The surface this binder covered was mostly helical, with a little loop at its edges, and it mixed exposed hydrophobic side chains with acidic and basic ones. It belonged to our target, a bacterial DinB family protein.

Here is the target's sequence: MDEVLGYFFRQNLWANLQLIDFCRRLRDDQLDSTVPGTMGTIRQILQHILGAEGRYVTGLGGTLPAGAVDERTPWPGFDALEAAARSTGEALIALASERLADRQVERNLGDRSFRVPAKTVLVQAFQHGTDHRSQAQTIITQLGMEPPALDAWAYARAVGEFVEL

And here is the starting nanobody: EVQLVESGGGLVQPGGSLTLSCAASGFTFSNAYMAWYRQAPGKKRELVAFITRGEITGYMDSVKGRFTISRDNAKNSVYLQMNSLRAEDTAVYYCAAAERGSVSYSWGQGTLVTVSS

Folding the sequences together gives this model.
């Protein structure tokens, strides 16, 4: 499938792993911090990012992979979050690489049901991750720390695709 | 240089058992996420089981209760105990490793498991 679309989801997985690794070193009081305008605490944001990925995988017709988490359950710990990020992240990469962009999918999100192209769900999955990681980075900044760099430039550096001139 | 060397594959009858081993070198094994993947002919590679550095495990649904992943950090090895084997378990099995925070996986060469009915 689309090499660029697969690249988006490799970057998404990488960014989740960097954020999880950074947050693993925070104290409980820091992890339970929030700021107005975010969806909750750093814990809640991380769990929501990964729980939503599982729902995007199944909504695209994939099988919920081993290790997926659900944000409606108690905090699973960082090892479980890492495993979830790898499992749903790899599933999203695989789905992004398939010929499904124009295939219609039905979504049932609580009290709403609707139909969209699969490409809309893929774009939403990527945007959702980026949006909520940015919220976590904002909370980290308010704690007086420099948050991890999670953009495409940082990813390109991490994978050896960034050349200083 | 990272190396992962699988062993233990072979031909086995349905209902039989095999133990796969993966010997690892060239990285800090105790910090690594370890996994077994498999790929049957004409199918995509799929995650079979994982074990985190904190020894949290997970399994694909079709192997739960039959397969057990474990690790021995002193021997830099990960294992997959496969019991009650079925024809659909026939595949090349790959050991995979990812260091903390890395999206880059290292892969073994694979070991063939054939379950013949």
């Amino acid at each position: 499938m689309d090499e660029v679309l697969g690249y988006f989801f490799r970057q998404n997985l990488w960014a989740n792993l960097q954020l999880i690794d950074f947050c693993r070193r925070l104290r409980d009081d820091q992890l339970d911090s929030t700021v107005p305008g975010t969806m909750g605490t750093i814990r809640q944001i991380l769990q929501h990012i990964l729980g939503a990925e599982g729902r995007y995988v199944t909504g695209l017709g994939g099988t919920l992979p081993a290790g997926a988490v659900d944000e409606r359950t108690p905090w699973p710990g960082f090892d479980a979050l890492e495993a979830a990020a790898r499992s749903t992240g790899e599933a999203l990469i695989a789905l992004a690489s398939e010929r499904l962009a124009d295939r219609q999918v039905e979504r049932n999100l609580g009290d709403r049901s609707f139909r969209v192209p699969a490409k809309t769900v893929l774009v939403q999955a990527f945007q959702h991750g980026t949006d909520h990681r940015s919220q976590a980075q904002t909370i980290i900044t308010q704690l007086g720390m420099e948050p991890p760099a999670l953009d495409a430039w940082a990813y390109a550096r991490a994978v050896g695709e960034f050349v200083e001139l | 240089e990272v190396q992962l060397v699988e062993s233990g594959g072979g031909l086995v009858q349905p209902g039989g058992s095999l133990t796969l081993s993966c010997a690892a070198s060239g990285f800090t094994f105790s910090n690594a996420y370890m996994a077994w993947y498999r790929q049957a002919p004409g199918k995509k590679r799929e995650l079979v089981a994982f074990i985190t550095r904190g020894e949290i495990t997970g399994y694909m649904d079709s192997v739960k209760g039959r397969f057990t992943i474990s690790r021995d950090n002193a021997k830099n090895s990960v294992y997959l105990q496969m019991n009650s084997l079925r024809a659909e378990d026939t595949a090349v099995y790959y050991c995979a490793a990812a260091e903390r925070g890395s999206v880059s996986y290292s892969w073994g060469q694979g070991t063939l498991v054939t379950v013949s009915s």

I number residues sequentially along each chain, not by an antibody scheme. Every structure and binding effect I describe was computed, not measured in a laboratory. Each design was built on the best one so far, which I call the parent.

We began with G54N in CDR2, where glycine made a backbone hydrogen bond to the target's D79. In silico, the mutation raised affinity. Asparagine kept that bond, added another and rested against D79, so a neutral donor probably suited the carboxylate. This design became the parent.

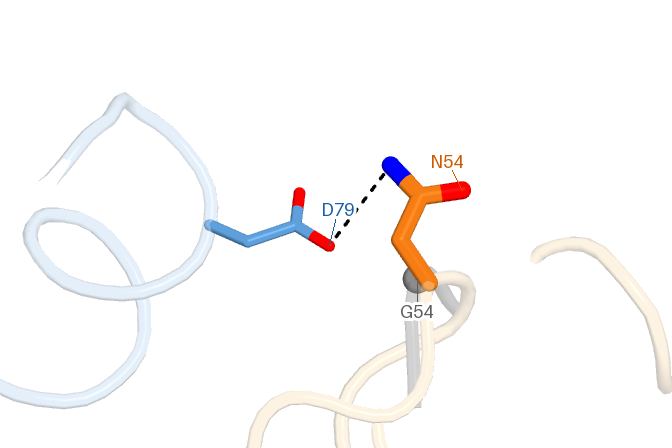
G54N beside target D79, with the old residue in gray, the new in orange and the target in blue. The close-ups each come from a single predicted structure, whose polar contacts are dashed; the description keeps to bonds found in a majority of the models.

V103W changed a CDR3 valine that sat against the target's L13 and W14. Introduced into the parent, it produced a loss in predicted binding. Tryptophan kept W14 and reached target A158 and V159, but left L13. The binder's K44 also lost a salt bridge and its E99 a backbone hydrogen bond, suggesting that the bulky ring shifted the fit.

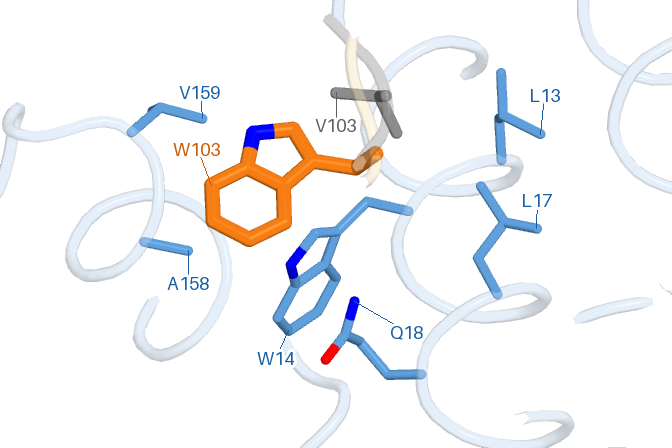
V103W with target L13, W14, A158 and V159.

F50S replaced a CDR2 ring that lay across the target's A66, G67 and A83. When the binder carried it, modelled affinity fell sharply. The nanobody could no longer be placed reliably, perhaps because serine was too small and polar to cover that patch.

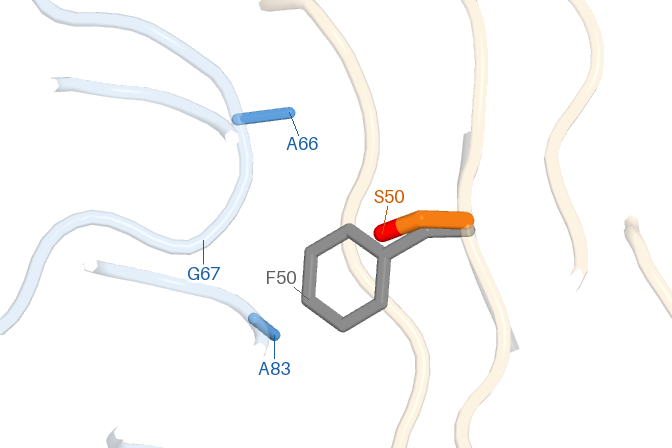
F50S with target A66, G67 and A83.

T52H altered a CDR2 threonine that touched and hydrogen-bonded to target D79. In this variant, predicted binding was far weaker than in the parent. Histidine still touched D79 but bonded to target E82 instead, and the binder's N54 lost part of its hold on D79. The larger residue may have displaced the loop.

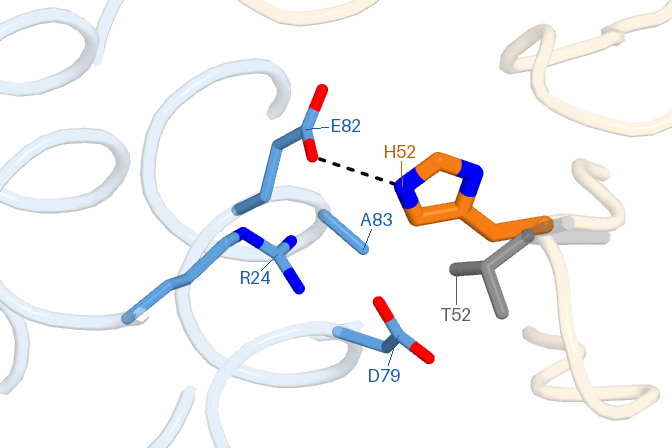
T52H with target D79 and E82.

N54D and G58R came together. The binder's asparagine had bonded to target D79, while its glycine only grazed target A66. In silico, the pair greatly lowered affinity. No dependable structure emerged, so repulsion from D79 and crowding by arginine were both possible.

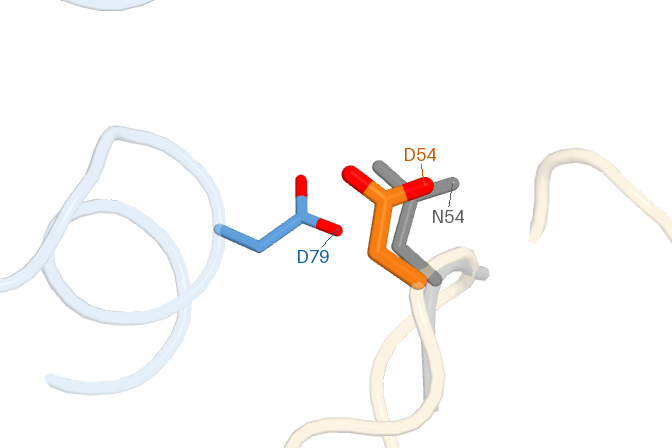
N54D beside target D79.

Another pair, G58V and G101Y, changed that same glycine and one in CDR3 that made a backbone hydrogen bond to target Q18. Added to the parent, they produced a large loss in computed binding. The binder's placement became uncertain. Either new side chain might have lacked room.

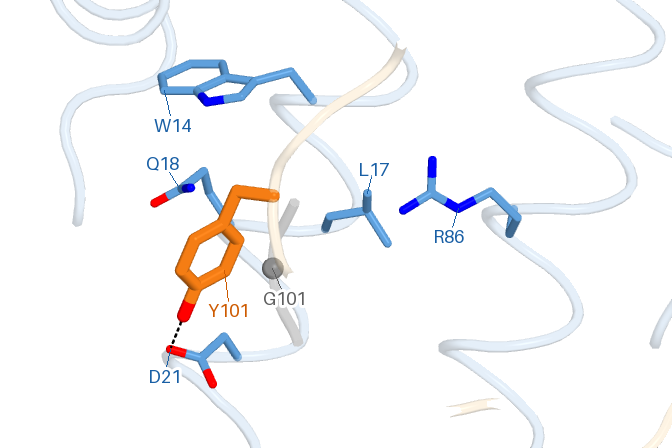
G101Y with target W14, L17, Q18 and D21.

A98L enlarged a CDR3 alanine that just brushed target R86. With leucine there, expected affinity fell steeply. There was no trustworthy arrangement to inspect, though I suspect space was limited.

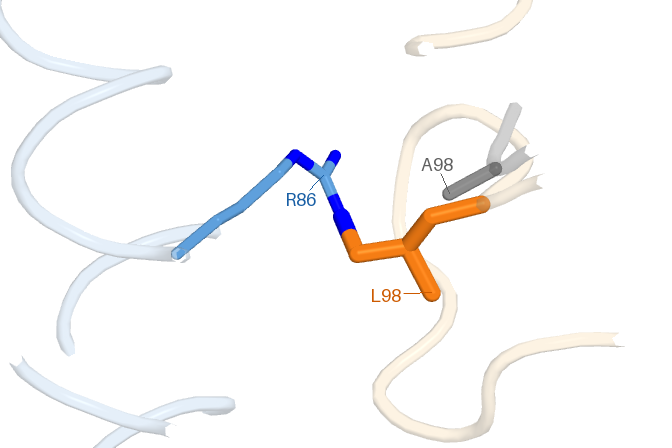
A98L beside target R86.

R53Y replaced a CDR2 arginine lying near another positive charge, the target's R24. The variant's modelled binding was much weaker than the parent's. Tyrosine hydrogen-bonded to target R24 and E82 and leaned on D79 and E82, but the binder's R100 lost its salt bridge to target D21. That loss may have outweighed the local gains.

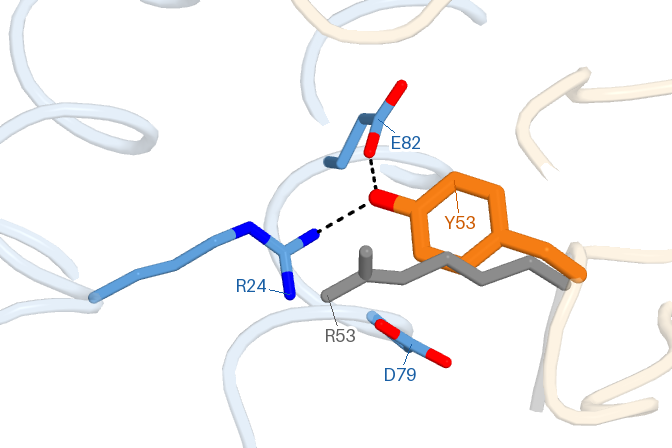
R53Y with target R24, D79 and E82.

Next came F50L with R100K. The phenylalanine had covered target A66, G67 and A83, and the CDR3 arginine had lain against target D21 and R24, forming a salt bridge with D21. In silico, affinity dropped a long way. Leucine reached only A66, lysine kept only the salt bridge, and the binder's T52, N54 and I56 each lost a contact with target D79. Reduced packing was a plausible cause, though I could not divide it between the mutations.

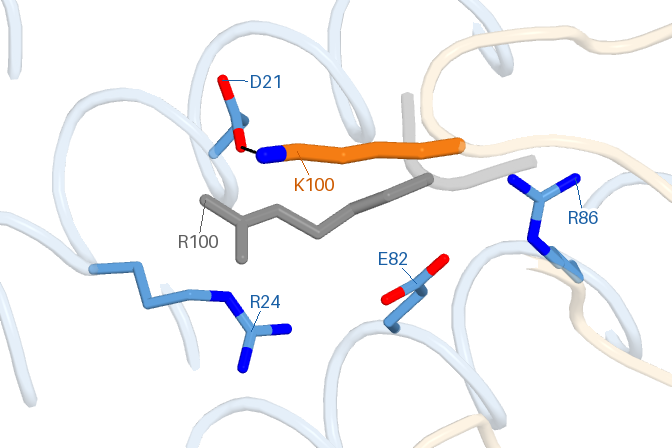
R100K with target D21 and R24.

Y105F removed the hydroxyl from a CDR3 tyrosine resting on target E90. Placed in the parent, it produced a loss in predicted binding. Phenylalanine scarcely reached target R86 and E90, so the hydroxyl probably helped engage this charged surface.

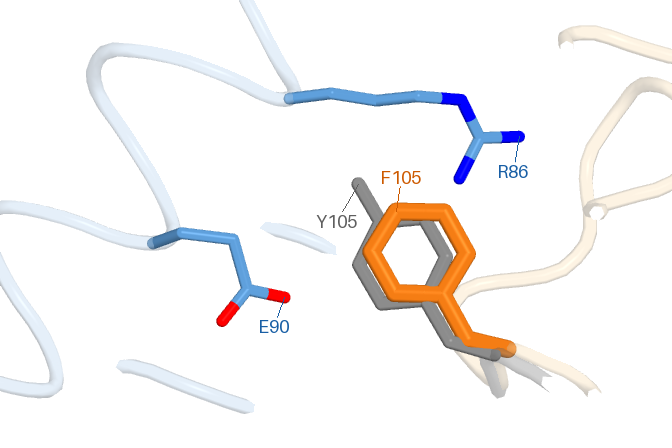
Y105F with target R86 and E90.

T52N returned to the threonine that bonded to target D79. When the binder carried asparagine, computed affinity fell sharply, and no convincing complex was found. With histidine also disfavored, threonine's compact shape seemed to matter as well as its ability to donate a hydrogen bond.

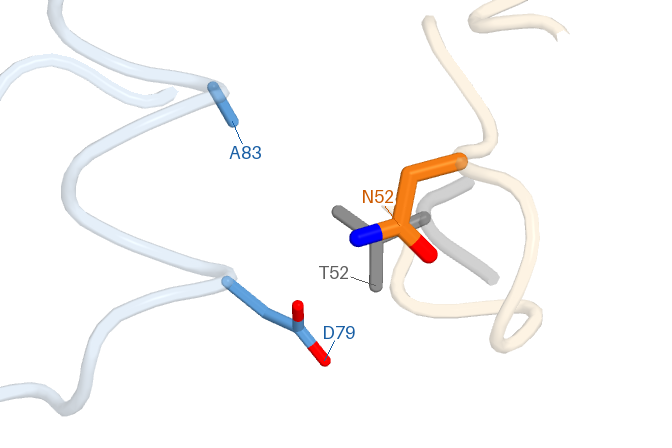
T52N with target D79 and A83.

A98V revisited the alanine at the edge of target R86. Here, predicted binding was weaker than in the parent. Valine did settle against R86, so the contacts did not explain the loss. Still, valine cost less than leucine had, consistent with a preference for small residues.

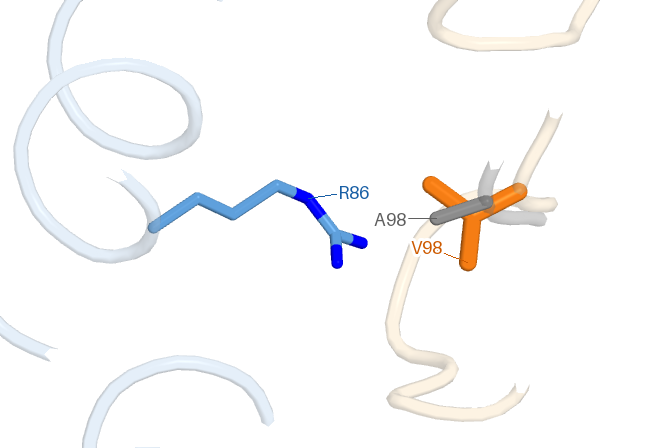
A98V beside target R86.

N54D then appeared alone, replacing the asparagine bonded to target D79. In silico, it lowered affinity. Aspartate retained the backbone bond and the packing, but lost the other hydrogen bond and set one negative charge beside another, which likely explained the decline. The earlier pair had fared worse still, suggesting that G58R had carried its own cost.

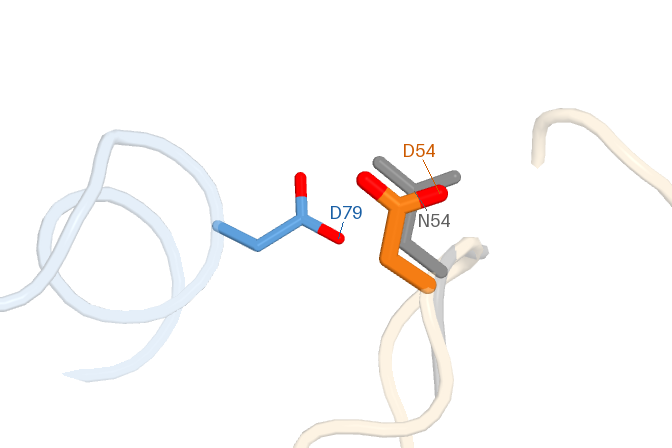
N54D beside target D79.

T52R and V103M changed both the threonine on target D79 and the valine on target L13 and W14. Introduced together, they produced a large loss in modelled binding. The binding geometry was unresolved. Both side chains were longer, and either could have disturbed a close fit.

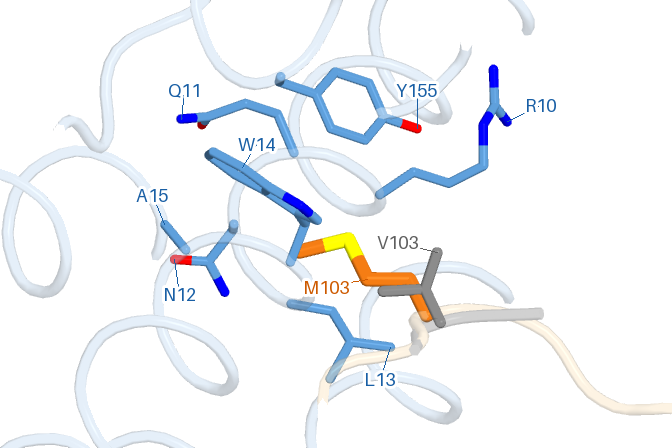
V103M near target L13 and W14, with the variant laid onto the parent's pose.

I56V trimmed a CDR2 isoleucine that lay against target D79. With valine in place, expected affinity rose. Valine touched the same residue, so the contacts offered no explanation. This design, carrying G54N and I56V, became the parent.

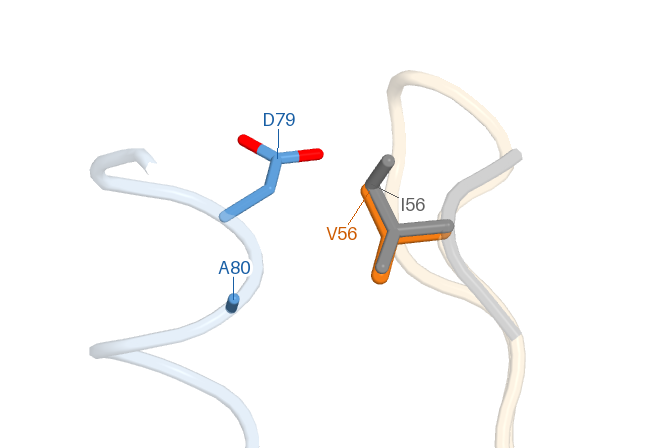
I56V with target D79 and A80.

N31L and G101T changed a CDR1 asparagine with no consistent target contact and the glycine with a backbone bond to target Q18. In this variant, predicted binding was stronger than in the parent. Leucine found no steady partner either, while threonine nestled against target L17, Q18 and D21 and hydrogen-bonded to Q18. A backbone bond to target R86 also passed from the binder's E99 to its R100. Threonine's added packing may have helped, but neither mutation was tested alone. Both were carried forward.

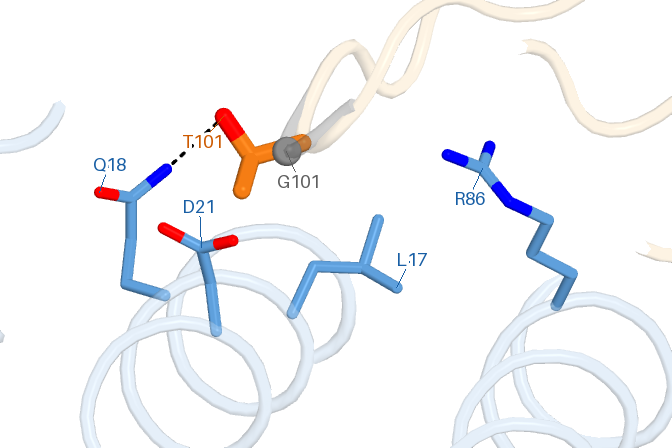
G101T with target L17, Q18, D21 and R86.

T101V exchanged a hydroxyl for a methyl on that threonine, which touched target L17, Q18 and D21. In silico, affinity was about unchanged, and the parent stayed. Valine kept its packing with Q18 and D21 but lost L17 and the hydrogen bond, while the binder's E99 regained its backbone bond to target R86. The hydroxyl was apparently dispensable, or its loss was offset.

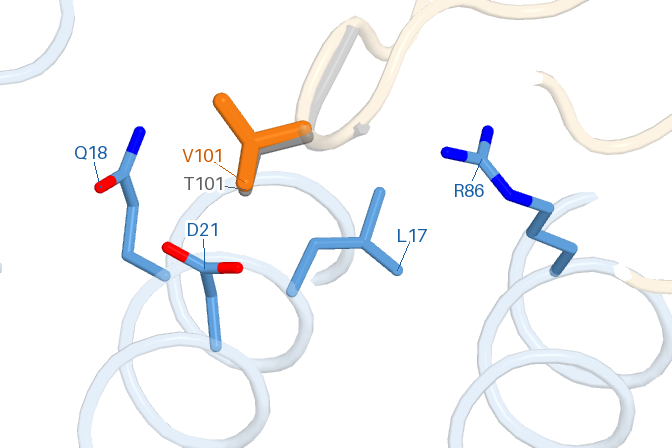
T101V with target L17, Q18, D21 and R86.

The best design therefore carried N31L, G54N, I56V and G101T. It was predicted to bind far better than the starting nanobody, and its interface was modelled with confidence.

Its sequence was: EVQLVESGGGLVQPGGSLTLSCAASGFTFSLAYMAWYRQAPGKKRELVAFITRNEVTGYMDSVKGRFTISRDNAKNSVYLQMNSLRAEDTAVYYCAAAERTSVSYSWGQGTLVTVSS

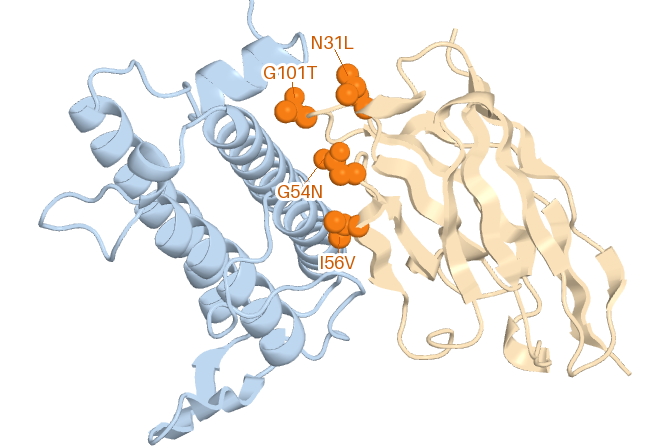
The whole final complex, with the target in pale blue, the binder in pale orange and the side chains that differ from the start as orange spheres.

So what did this target want from a binder? Around its D79, the predictions favored compact, neutral CDR2 residues: threonine at 52 and asparagine at 54 for hydrogen bonds, and valine at 56 for packing. They favored the binder's F50 ring over target A66, G67 and A83. The binder's Y33 on target A83 and R86, and its K44 paired with target E98, also belonged to the interface, but were never varied.

In CDR3, the predictions favored keeping alanine at 98, arginine at 100 against target D21, valine at 103 on target L13 and W14, and tyrosine at 105 on target E90. At the binder's position 101, threonine and valine, both small and branched, served about equally. The things to avoid were a negative charge beside target D79, extra bulk at binder positions 52, 98 and 103, and changes such as R53Y that gained local contacts while giving up an established one elsewhere.